Researcher: The target is an RNA-guided endonuclease of the InsQ/TnpB family, from Actinomycetes.

Its sequence is: MQMRYRYRIDPTSAQKAVLARVFGCCRVVFNDALRVREEAHRAGVKLSDSEIQRRVITAAKTTEARAWLYEVPSVALVQSVNDSRRAWRNFFDSHTGKRKGRKVGRPRFKSRKDHRQSFRLTRNGFSVRPNGRLYLAKVGEVAVRWSRELPSEPSSVTIIREPDGHCYASFVVDVPPSPRACHEFCVSQR

The starting antibody Fv is: VH: EVQLVESGGGLVQPGGSLRLSCAASGFDFDWSAMHWVRQAPGKGLEWVASIIIYFGYTSYADSVKGRFTISADTSKNTAYLQMNSLRAEDTAVYYCARVPLKYYDKNDDNNDDYLDYWGQGTLVTVSS VL: DIQMTQSPSSLSASVGDRVTITCRASQSIDENLAWYQQKPGKAPKLLIYSASRLASGVPSRFSGSRSGTDFTLTISSLQPEDFATYYCQQSWDGRVTFGQGTKVEIK

The predicted pose of the binder on its target:
């Protein structure tokens, strides 16, 4: 059973600048993946998820227009492509009857003016250090306001910047089912 | 201005074939679903078929499945209904109608399929 | 398959009357219901979508509401131009289903 635990983090001014670059790169890659998928579908061209990822990350990094993607963690870019794919699949499946229920609108391109920003790292992109700091690839060790110990080693972390400028880390962990843990976990999954 | 113009209706013998066209203008044809809805003389509306243009995804009413084929040509902004093995009960006015595939909007989260623009209809008569 | 049962099949009313037409879905369709007006010899025109939202250019005397699987179209003060047949429509299941229609005749 996967549960989410959210903690306030206190990046330095230098770390905030790097986080802003990661947010920007993930937005661009999300949009590029969406654009490639829409264009391929219009042209009747079948592209695999791996080929879309190769085009918007690996191949894009070798171009002058996107070389700056090397400056941010690759795992964050991969997760951004995955998010773009999921949004597209939700739209497609809800309209074709593959998924019953409310129709999901067409995914939007992300804007620089979006007030809430996030990116996700899997295990190869982060670690919780013995001293309690959160290491993020290419960002460094970030201070965390721990209110409770994580019940197990996290599988992923989402870094969030809220409109007020506060930053958070949301961890995903696998937890054995427990009646008492349900109350806390249900709240933290918001 | 949004316009949908049906054509291709006429008199046809039972067992015959006919192709209807729906020429579209004034909107993003690729980001739409097109529907055919028919109405027999003095009767109510009956949905016939739909195509989600961008996906190429088609759906049919049971009464026409296997006999009718809906298609679209995005280079001509035109949807088609190929009608084969026609029967007397297929006699109707055939309308084309549009559903726009809207962007997700937090303030207006209605993405339900509703037919906001209709053509004038084209009459198909199947009789000996 | 979702069936839409519309009632009454017809009604007569005077100008200024409040008119109510109902449509029942055979299962839950959330708010995925539209209402259409069709005048003789013309194509249908969208009036209401998402059960209660008024389409652009439609007079405010038209309104829609939902109670569970029961949906209602109301004309608060019938006008001479409201002589028409009215249809409900759902698309919750990826197919389109219309009600049988309600003919409104003005005395």
């Amino acid at each position: 059973m996967q549960m989410r635990y959210r903690y306030r983090i206190d990046p330095t001014s230098a770390q905030k600048a790097v986080l802003a670059r990661v947010f920007g790169c993930c937005r661009v890659v999300f949009n590029d993946a969406l654009r490639v998928r829409e264009e391929a579908h219009r042209a009747g061209v079948k592209l695999s998820d791996s080929e879309i990822q190769r085009r918007v990350i690996t191949a894009a990094k070798t171009t002058e227009a996107r070389a700056w993607l090397y400056e941010v963690p690759s795992v964050a870019l991969v997760q951004s492509v995955n998010d773009s794919r999921r949004a597209w699949r939700n739209f497609f499946d809800s309209h074709t009857g593959k998924r019953k229920g409310r129709k999901v609108g067409r995914p939007r391109f992300k804007s620089r003016k979006d007030h809430r920003q996030s990116f996700r790292l899997t295990r190869n992109g982060f670690s919780v250090r013995p001293n309690g700091r959160l290491y993020l690839a290419k960002v460094g060790e970030v201070a965390v306001r721990w209110s409770r110990e994580l019940p197990s080693e996290p599988s992923s972390v989402t870094i969030i910047r809220e409109p007020d400028g506060h930053c958070y880390a949301s961890f995903v962990v696998d937890v054995p089912p427990s009646p008492r843990a349900c109350h806390e976990f249900c709240v933290s999954q918001r | 201005e949004v316009q949908l113009v049906e054509s291709g209706g006429g008199l046809v013998q039972p067992g015959g074939s006919l192709r209807l066209s729906c020429a579209a203008s004034g909107f993003d044809f690729d980001w739409s679903a097109m529907h055919w809805v028919r109405q027999a003389p003095g009767k109510g509306l009956e949905w016939v078929a739909s195509i989600i243009i961008y996906f190429g995804y088609t759906s049919y009413a049971d009464s026409v499945k296997g006999r009718f084929t809906i298609s679209a040509d995005t280079s001509k902004n035109t949807a088609y209904l190929q009608m084969n093995s026609l029967r007397a009960e297929d006699t109707a006015v055939y309308y084309c109608a549009r559903v726009p595939l809207k962007y997700y909007d937090k303030n207006d989260d209605n993405n339900d399929d509703y037919l906001d623009y209709w053509g004038q209809g084209t009459l198909v008569t199947v009789s000996s | 398959d979702i069936q839409m049962t519309q009632s009454p099949s017809s009604l007569s009313a005077s100008v200024g009357d409040r008119v109510t037409i109902t449509c029942r879905a055979s299962q839950s369709i959330d708010e995925n219901l539209a209402w259409y007006q069709q005048k003789p010899g013309k194509a249908p025109k969208l009036l209401i979508y998402s059960a209660s939202r008024l389409a652009s250019g439609v007079p405010s005397r038209f309104s829609g509401s939902r109670s569970g699987t029961d949906f209602t179209l109301t004309i608060s003060s019938l006008q001479p131009e409201d002589f028409a047949t009215y249809y409900c429509q759902q698309s919750w299941d990826g197919r389109v289903t219309f009600g049988q229609g309600t003919k409104v005749e003005i005395k």

Modeller: All structures and binding outcomes here come from computation, not measurement.

Researcher: Numbering each chain sequentially, with H: and L: for the antibody's heavy and light chains and no prefix for the target, what does H:D105T do?

Modeller: Predicted affinity is lower. In CDR-H3, aspartate and threonine alike only graze R108, so the contacts offer no clear explanation. Losing a negative charge near that arginine may matter.

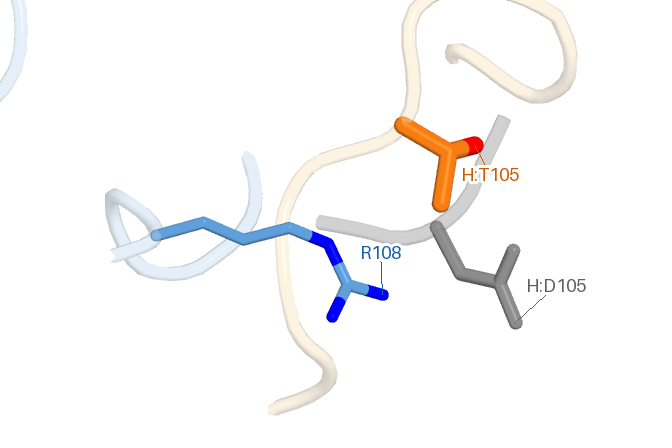
H:D105T beside R108, with the old side chain gray, the new one orange and target residues blue. Here and below, any dashes link polar atoms that lie close in one sampled model; some don't hold up in repeat predictions, and the text doesn't count them.

Researcher: What about H:Y57V, in CDR-H2?

Modeller: It is a poorer predicted binder than the start. The tyrosine rests against T96 and hydrogen-bonds to its backbone. Valine lacks that reach and the hydroxyl, a plausible cost, but its own contacts are unknown because the variant cannot be placed reliably.

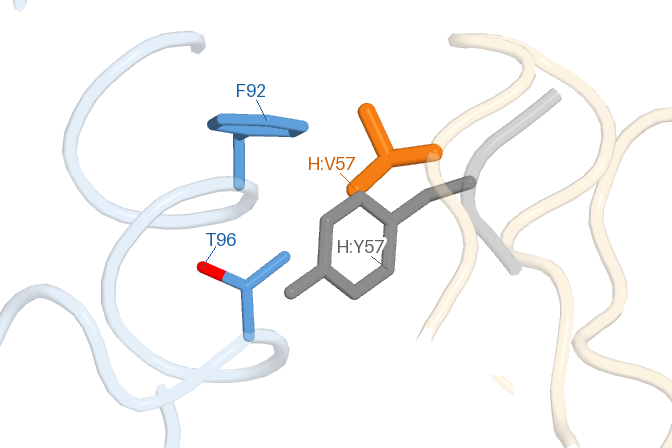
H:Y57V with target F92 and T96.

Researcher: How does L:N32L+L:S91D fare?

Modeller: Predicted affinity is higher, and this becomes the running best. In CDR-L1, an asparagine with no consistent contact gives way to a leucine lying against G101 and R102. In CDR-L3, L:D91 keeps the serine's backbone hydrogen bond to K103. Elsewhere, H:I52 gains contact with T96 and L:W92 with K100, while H:D113 hydrogen-bonds to target H95. The H:Y57 hydrogen bond and the salt bridge from L:D30 to R102 disappear. Leucine's nonpolar packing may drive the gain, though this variant cannot separate the mutations.

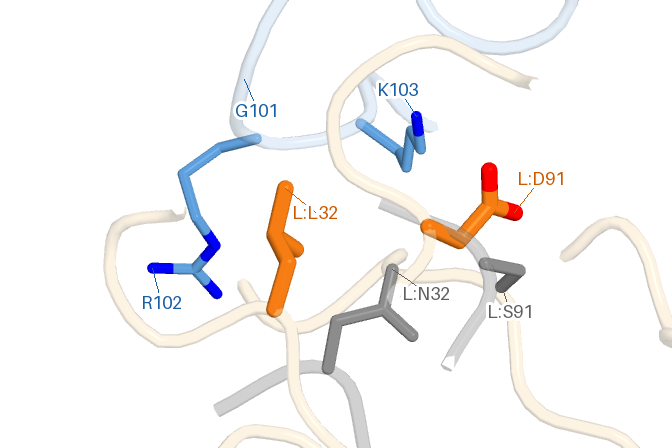
L:N32L+L:S91D with target G101, R102 and K103.

Researcher: And adding H:K102P+L:G94V?

Modeller: The pair is predicted to destabilize the complex greatly. The CDR-H3 proline retains lysine's backbone bond to R106, and the CDR-L3 valine presses on T96 and G97, which glycine only brushes. H:Y57 regains its hydrogen bond, but H:L101 loses F91 and L:D93 loses K100. Both mutations restrict backbone freedom, so either could strain its loop.

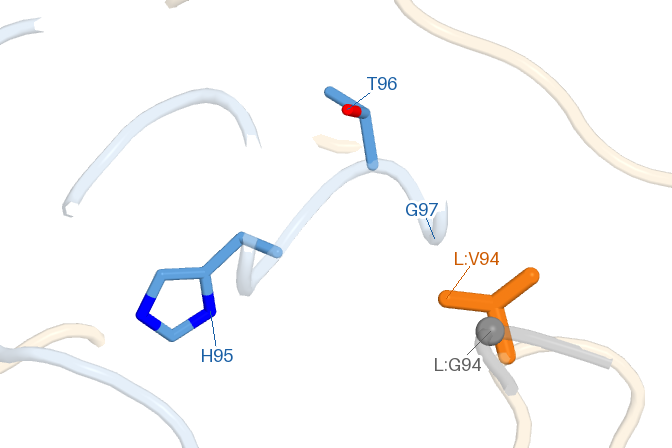
L:G94V with target H95, T96 and G97.

Researcher: What happens with H:Y104A?

Modeller: It is a better predicted binder and is carried forward. Like tyrosine, this CDR-H3 alanine sits against G105 and uses its backbone to hydrogen-bond with R106 and R108. The unchanged contacts do not explain the gain, but they suggest that the main chain does the work and the ring is unnecessary bulk.

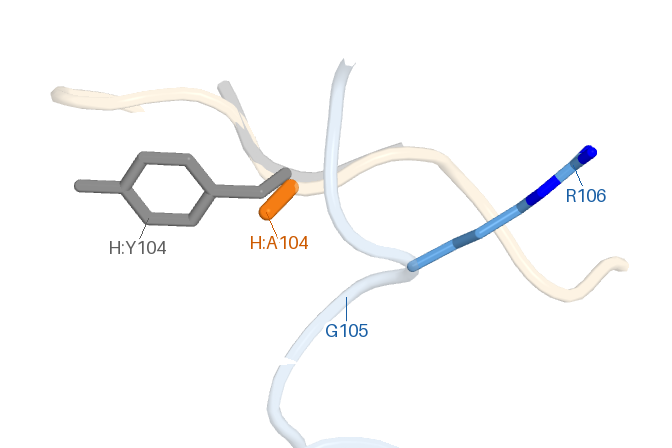
H:Y104A with target G105 and R106.

Researcher: And H:L101P+H:D112V, in the same loop?

Modeller: Predicted affinity is far lower. In the running best, H:L101 lies against target F91 and H95, while H:D112 forms a salt bridge with R102 and a hydrogen bond to the K103 backbone. The variant has no dependable bound arrangement. Proline may distort the loop, and valine removes a complementary charge, but their shares are unresolved.

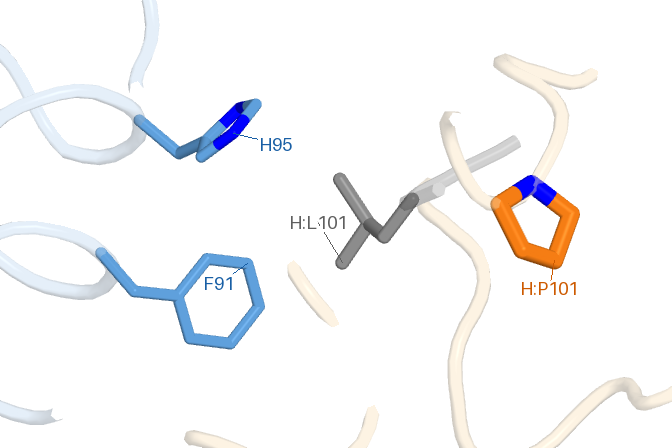
H:L101P, overlaid on the earlier design's pose, with target F91 and H95.

Researcher: What does H:Y54F do in CDR-H2?

Modeller: Predicted affinity is about the same, so it is not kept. Both rings contact target H41 and W88, and the backbone hydrogen bond to H41 persists. Phenylalanine also meets E38 and R42, without evident benefit. The hydroxyl appears dispensable.

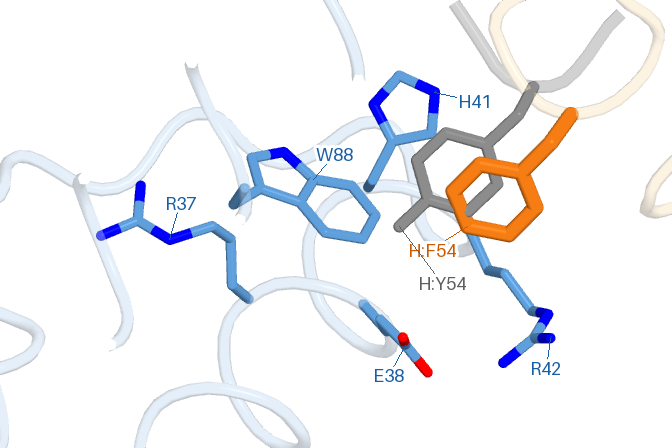
H:Y54F with target R37, E38, H41, R42 and W88.

Researcher: And H:Y54I?

Modeller: This is predicted to stabilize the complex, and it joins the running best. Isoleucine gives up tyrosine's contacts with target H41 and W88 and settles against R42, while neighbouring H:F55 picks up T96. A compact, branched side chain may fit this helical surface better than either ring, since arginine offers a nonpolar stem as well as a charge.

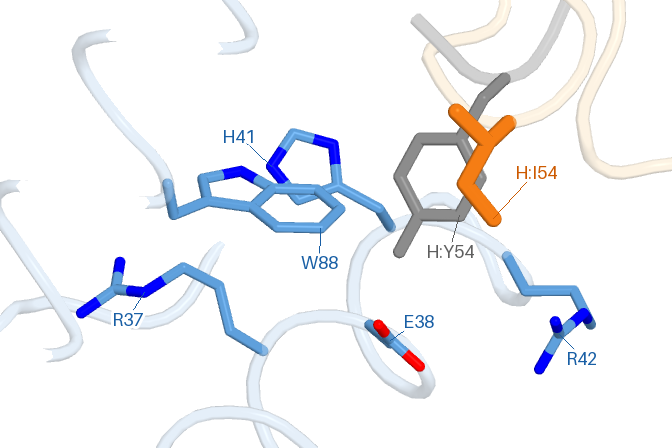
H:Y54I with target R37, E38, H41, R42 and W88.

Researcher: How about H:K102W+L:D93Y?

Modeller: That variant is a poorer predicted binder. Tryptophan preserves the backbone bond to R106, and tyrosine touches K100 as aspartate does, so the added bulk finds no new partner. H:F55 also loses T96. Removing a negative charge beside K100 could hurt, but so could accommodating the tryptophan.

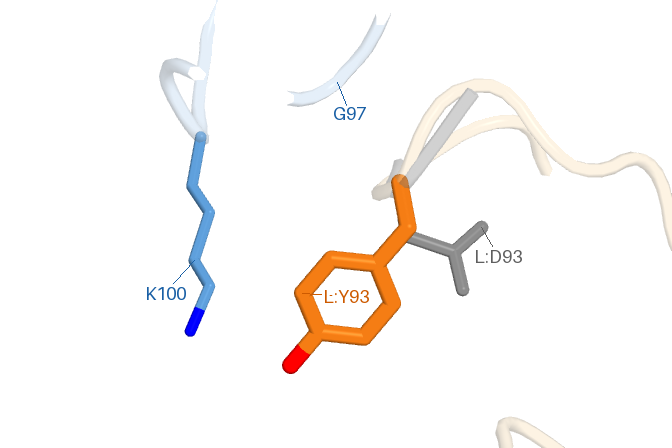
L:D93Y with target G97 and K100.

Researcher: What does H:Y57G give?

Modeller: Lower predicted affinity. Glycine has no side chain to replace tyrosine's packing against T96, and H:F55 loses that partner too. Together with the valine result, this suggests that the position needs enough reach to meet the target helix.

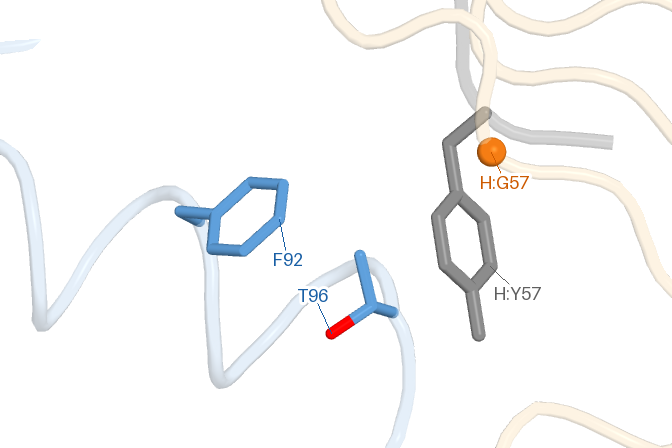
H:Y57G with target F92 and T96.

Researcher: And H:I54L+L:L32N?

Modeller: It is a far poorer predicted binder. H:L54 keeps R42 and adds target H41, while L:N32 trades packing against G101 and R102 for a hydrogen bond to the G101 backbone. Among other shifts, L:D30 recovers its R102 salt bridge, but H:D112 loses its bonds to R102 and K103. Losing the light-chain leucine is a plausible cause, given the earlier gain, although the altered branching at H:54 could also contribute.

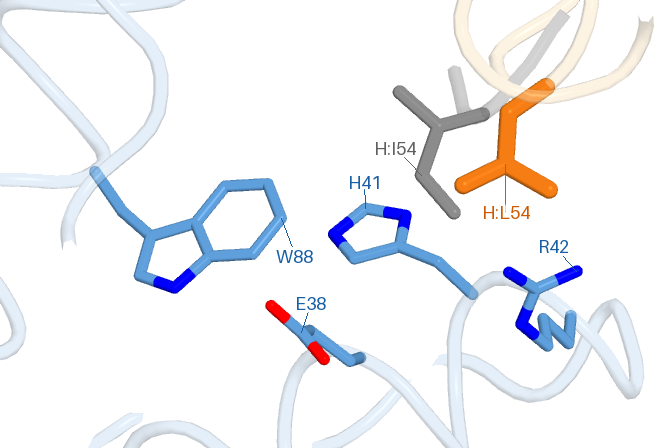
H:I54L with target E38, H41, R42 and W88.

Researcher: What about L:E31D, in CDR-L1?

Modeller: Predicted affinity is essentially unchanged, and the running best stands. Glutamate only skims R102, whereas the shorter aspartate forms a salt bridge with it; H:F55 loses T96. Because R102 already pairs with H:D109 and H:D112, another acid may add little.

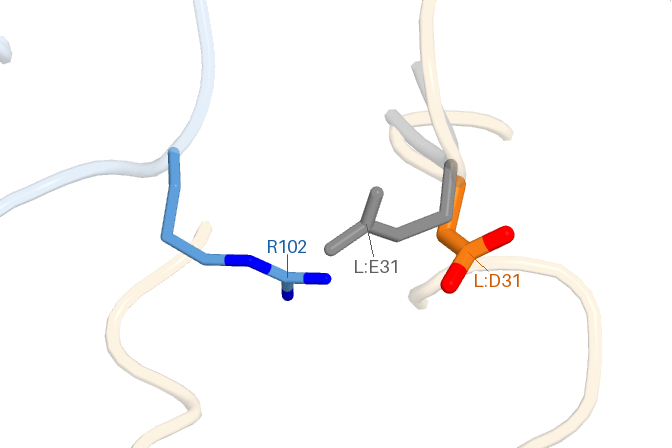
L:E31D with target R102.

Researcher: How does H:A104N compare?

Modeller: It is a comparable predicted binder, so alanine stays. Asparagine keeps alanine's contacts and adds a hydrogen bond to the G105 backbone, while H:F55 again loses T96. A new hydrogen bond often just replaces one to water, which may explain the tie.

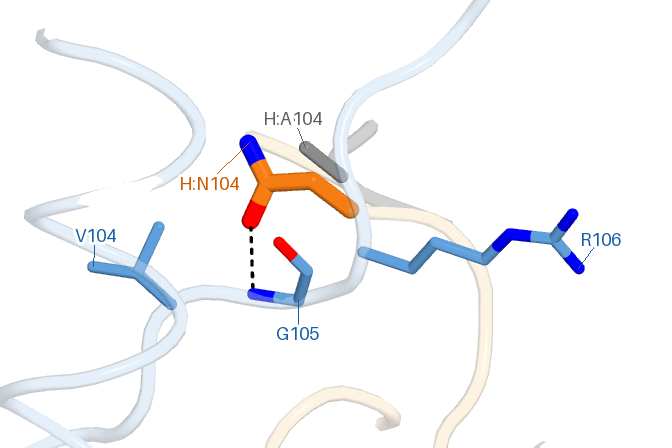
H:A104N with target V104, G105 and R106.

Researcher: And H:D112E?

Modeller: The complex is predicted to be about as stable, and aspartate is retained. The longer glutamate loses the R102 salt bridge and the bond to the K103 backbone, barely reaching K103. H:N111 loses V104 and H:F55 loses T96. The aspartate's bonds therefore seem dispensable, at least while the negative charge remains.

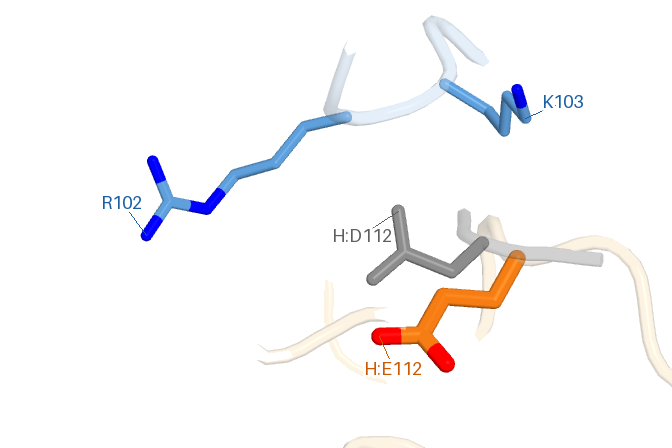
H:D112E with target R102 and K103.

Researcher: What happens with L:W92Q, in CDR-L3?

Modeller: Predicted affinity holds level, and the mutation is not adopted. Glutamine still meets K100 but lacks tryptophan's packing and backbone bond with G101. Nearby, L:L32 shifts from G101 to K103 and H:D112 leans on R102, while L:D93 loses K100 and H:F55 loses T96. This target loop seems to accept alternative packing arrangements.

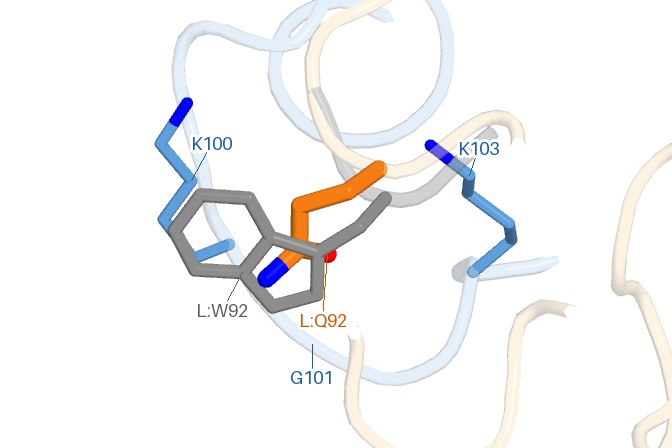
L:W92Q with target K100, G101 and K103.

Researcher: And L:D91S?

Modeller: Predicted binding is much the same, so the running best stays. Serine makes the same backbone bond to K103, and L:W92 gains one too, while H:D112 loses its bonds and H:F55 its T96 contact. This neutral reversion points to L:N32L as the likelier source of the earlier paired gain.

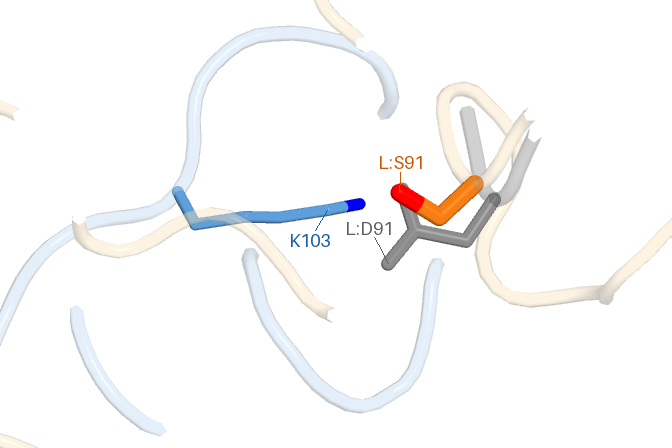
L:D91S with target K103.

Researcher: What does H:Y57K+H:Y103E do?

Modeller: It is predicted to destabilize the complex. Lysine still reaches T96, though H:F55 no longer does. In CDR-H3, glutamate stays against R106 and R108 but loses tyrosine's hydrogen bond to R106 and its contact with P107, and it forms no salt bridge. A broad ring may suit these arginines better than an opposite charge, but either mutation could be responsible.

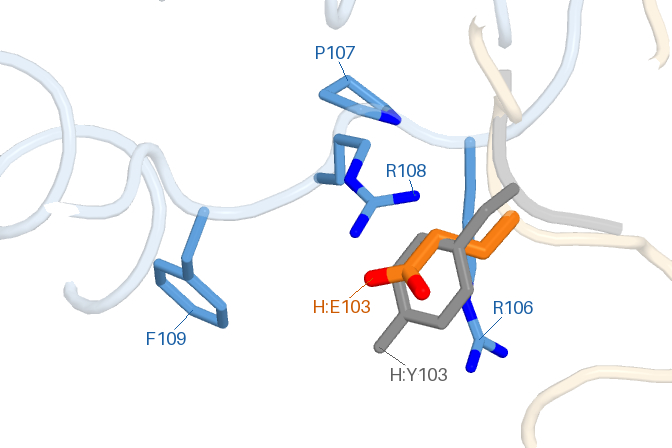
H:Y103E with target R106, P107, R108 and F109.

Researcher: Which design is best overall?

Modeller: The one carrying H:Y54I+H:Y104A+L:N32L+L:S91D, a far better predicted binder than the start, with a confidently modelled interface.

Its sequence is: VH: EVQLVESGGGLVQPGGSLRLSCAASGFDFDWSAMHWVRQAPGKGLEWVASIIIIFGYTSYADSVKGRFTISADTSKNTAYLQMNSLRAEDTAVYYCARVPLKYADKNDDNNDDYLDYWGQGTLVTVSS VL: DIQMTQSPSSLSASVGDRVTITCRASQSIDELLAWYQQKPGKAPKLLIYSASRLASGVPSRFSGSRSGTDFTLTISSLQPEDFATYYCQQDWDGRVTFGQGTKVEIK

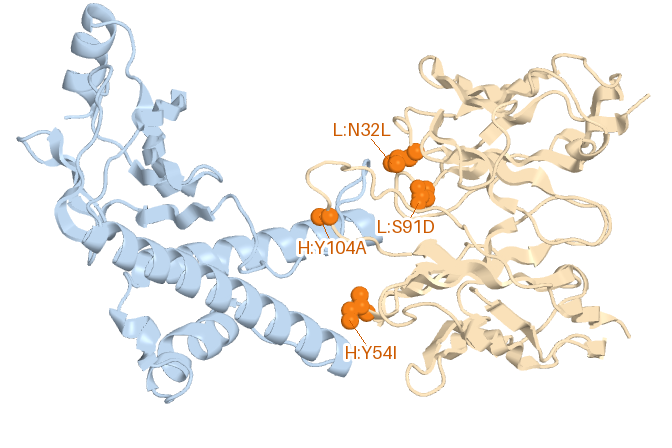
The final complex, with the target pale blue, the binder pale orange and side chains that differ from the start as orange spheres.

Researcher: What does this target want from a binder?

Modeller: On its helices, the predictions favor nonpolar packing. H:W31, H:I52, H:F55 and H:L101 together cover target W88, F91, F92, H95 and T96, while H:D30 pairs with R42, though none is mutated alone. Isoleucine is preferred to an aromatic ring at H:54, and tyrosine to valine or glycine at H:57.

Along the basic loop from K100 to R108, they favor backbone hydrogen bonds from H:102 and H:104, with a small residue such as alanine or asparagine at H:104. Leucine at L:32 and tyrosine at H:103 probably help, although that evidence comes from paired mutations. Acidic residues surround this loop, and aspartate outperforms threonine at H:105, but an extra salt bridge or hydrogen bond need not raise predicted affinity. L:31, L:91, L:92 and H:112 tolerate the alternatives tried.

The predictions argue against shortening H:Y57, and against the combinations that put proline at H:101 or H:102, or aromatic bulk at H:102 and L:93.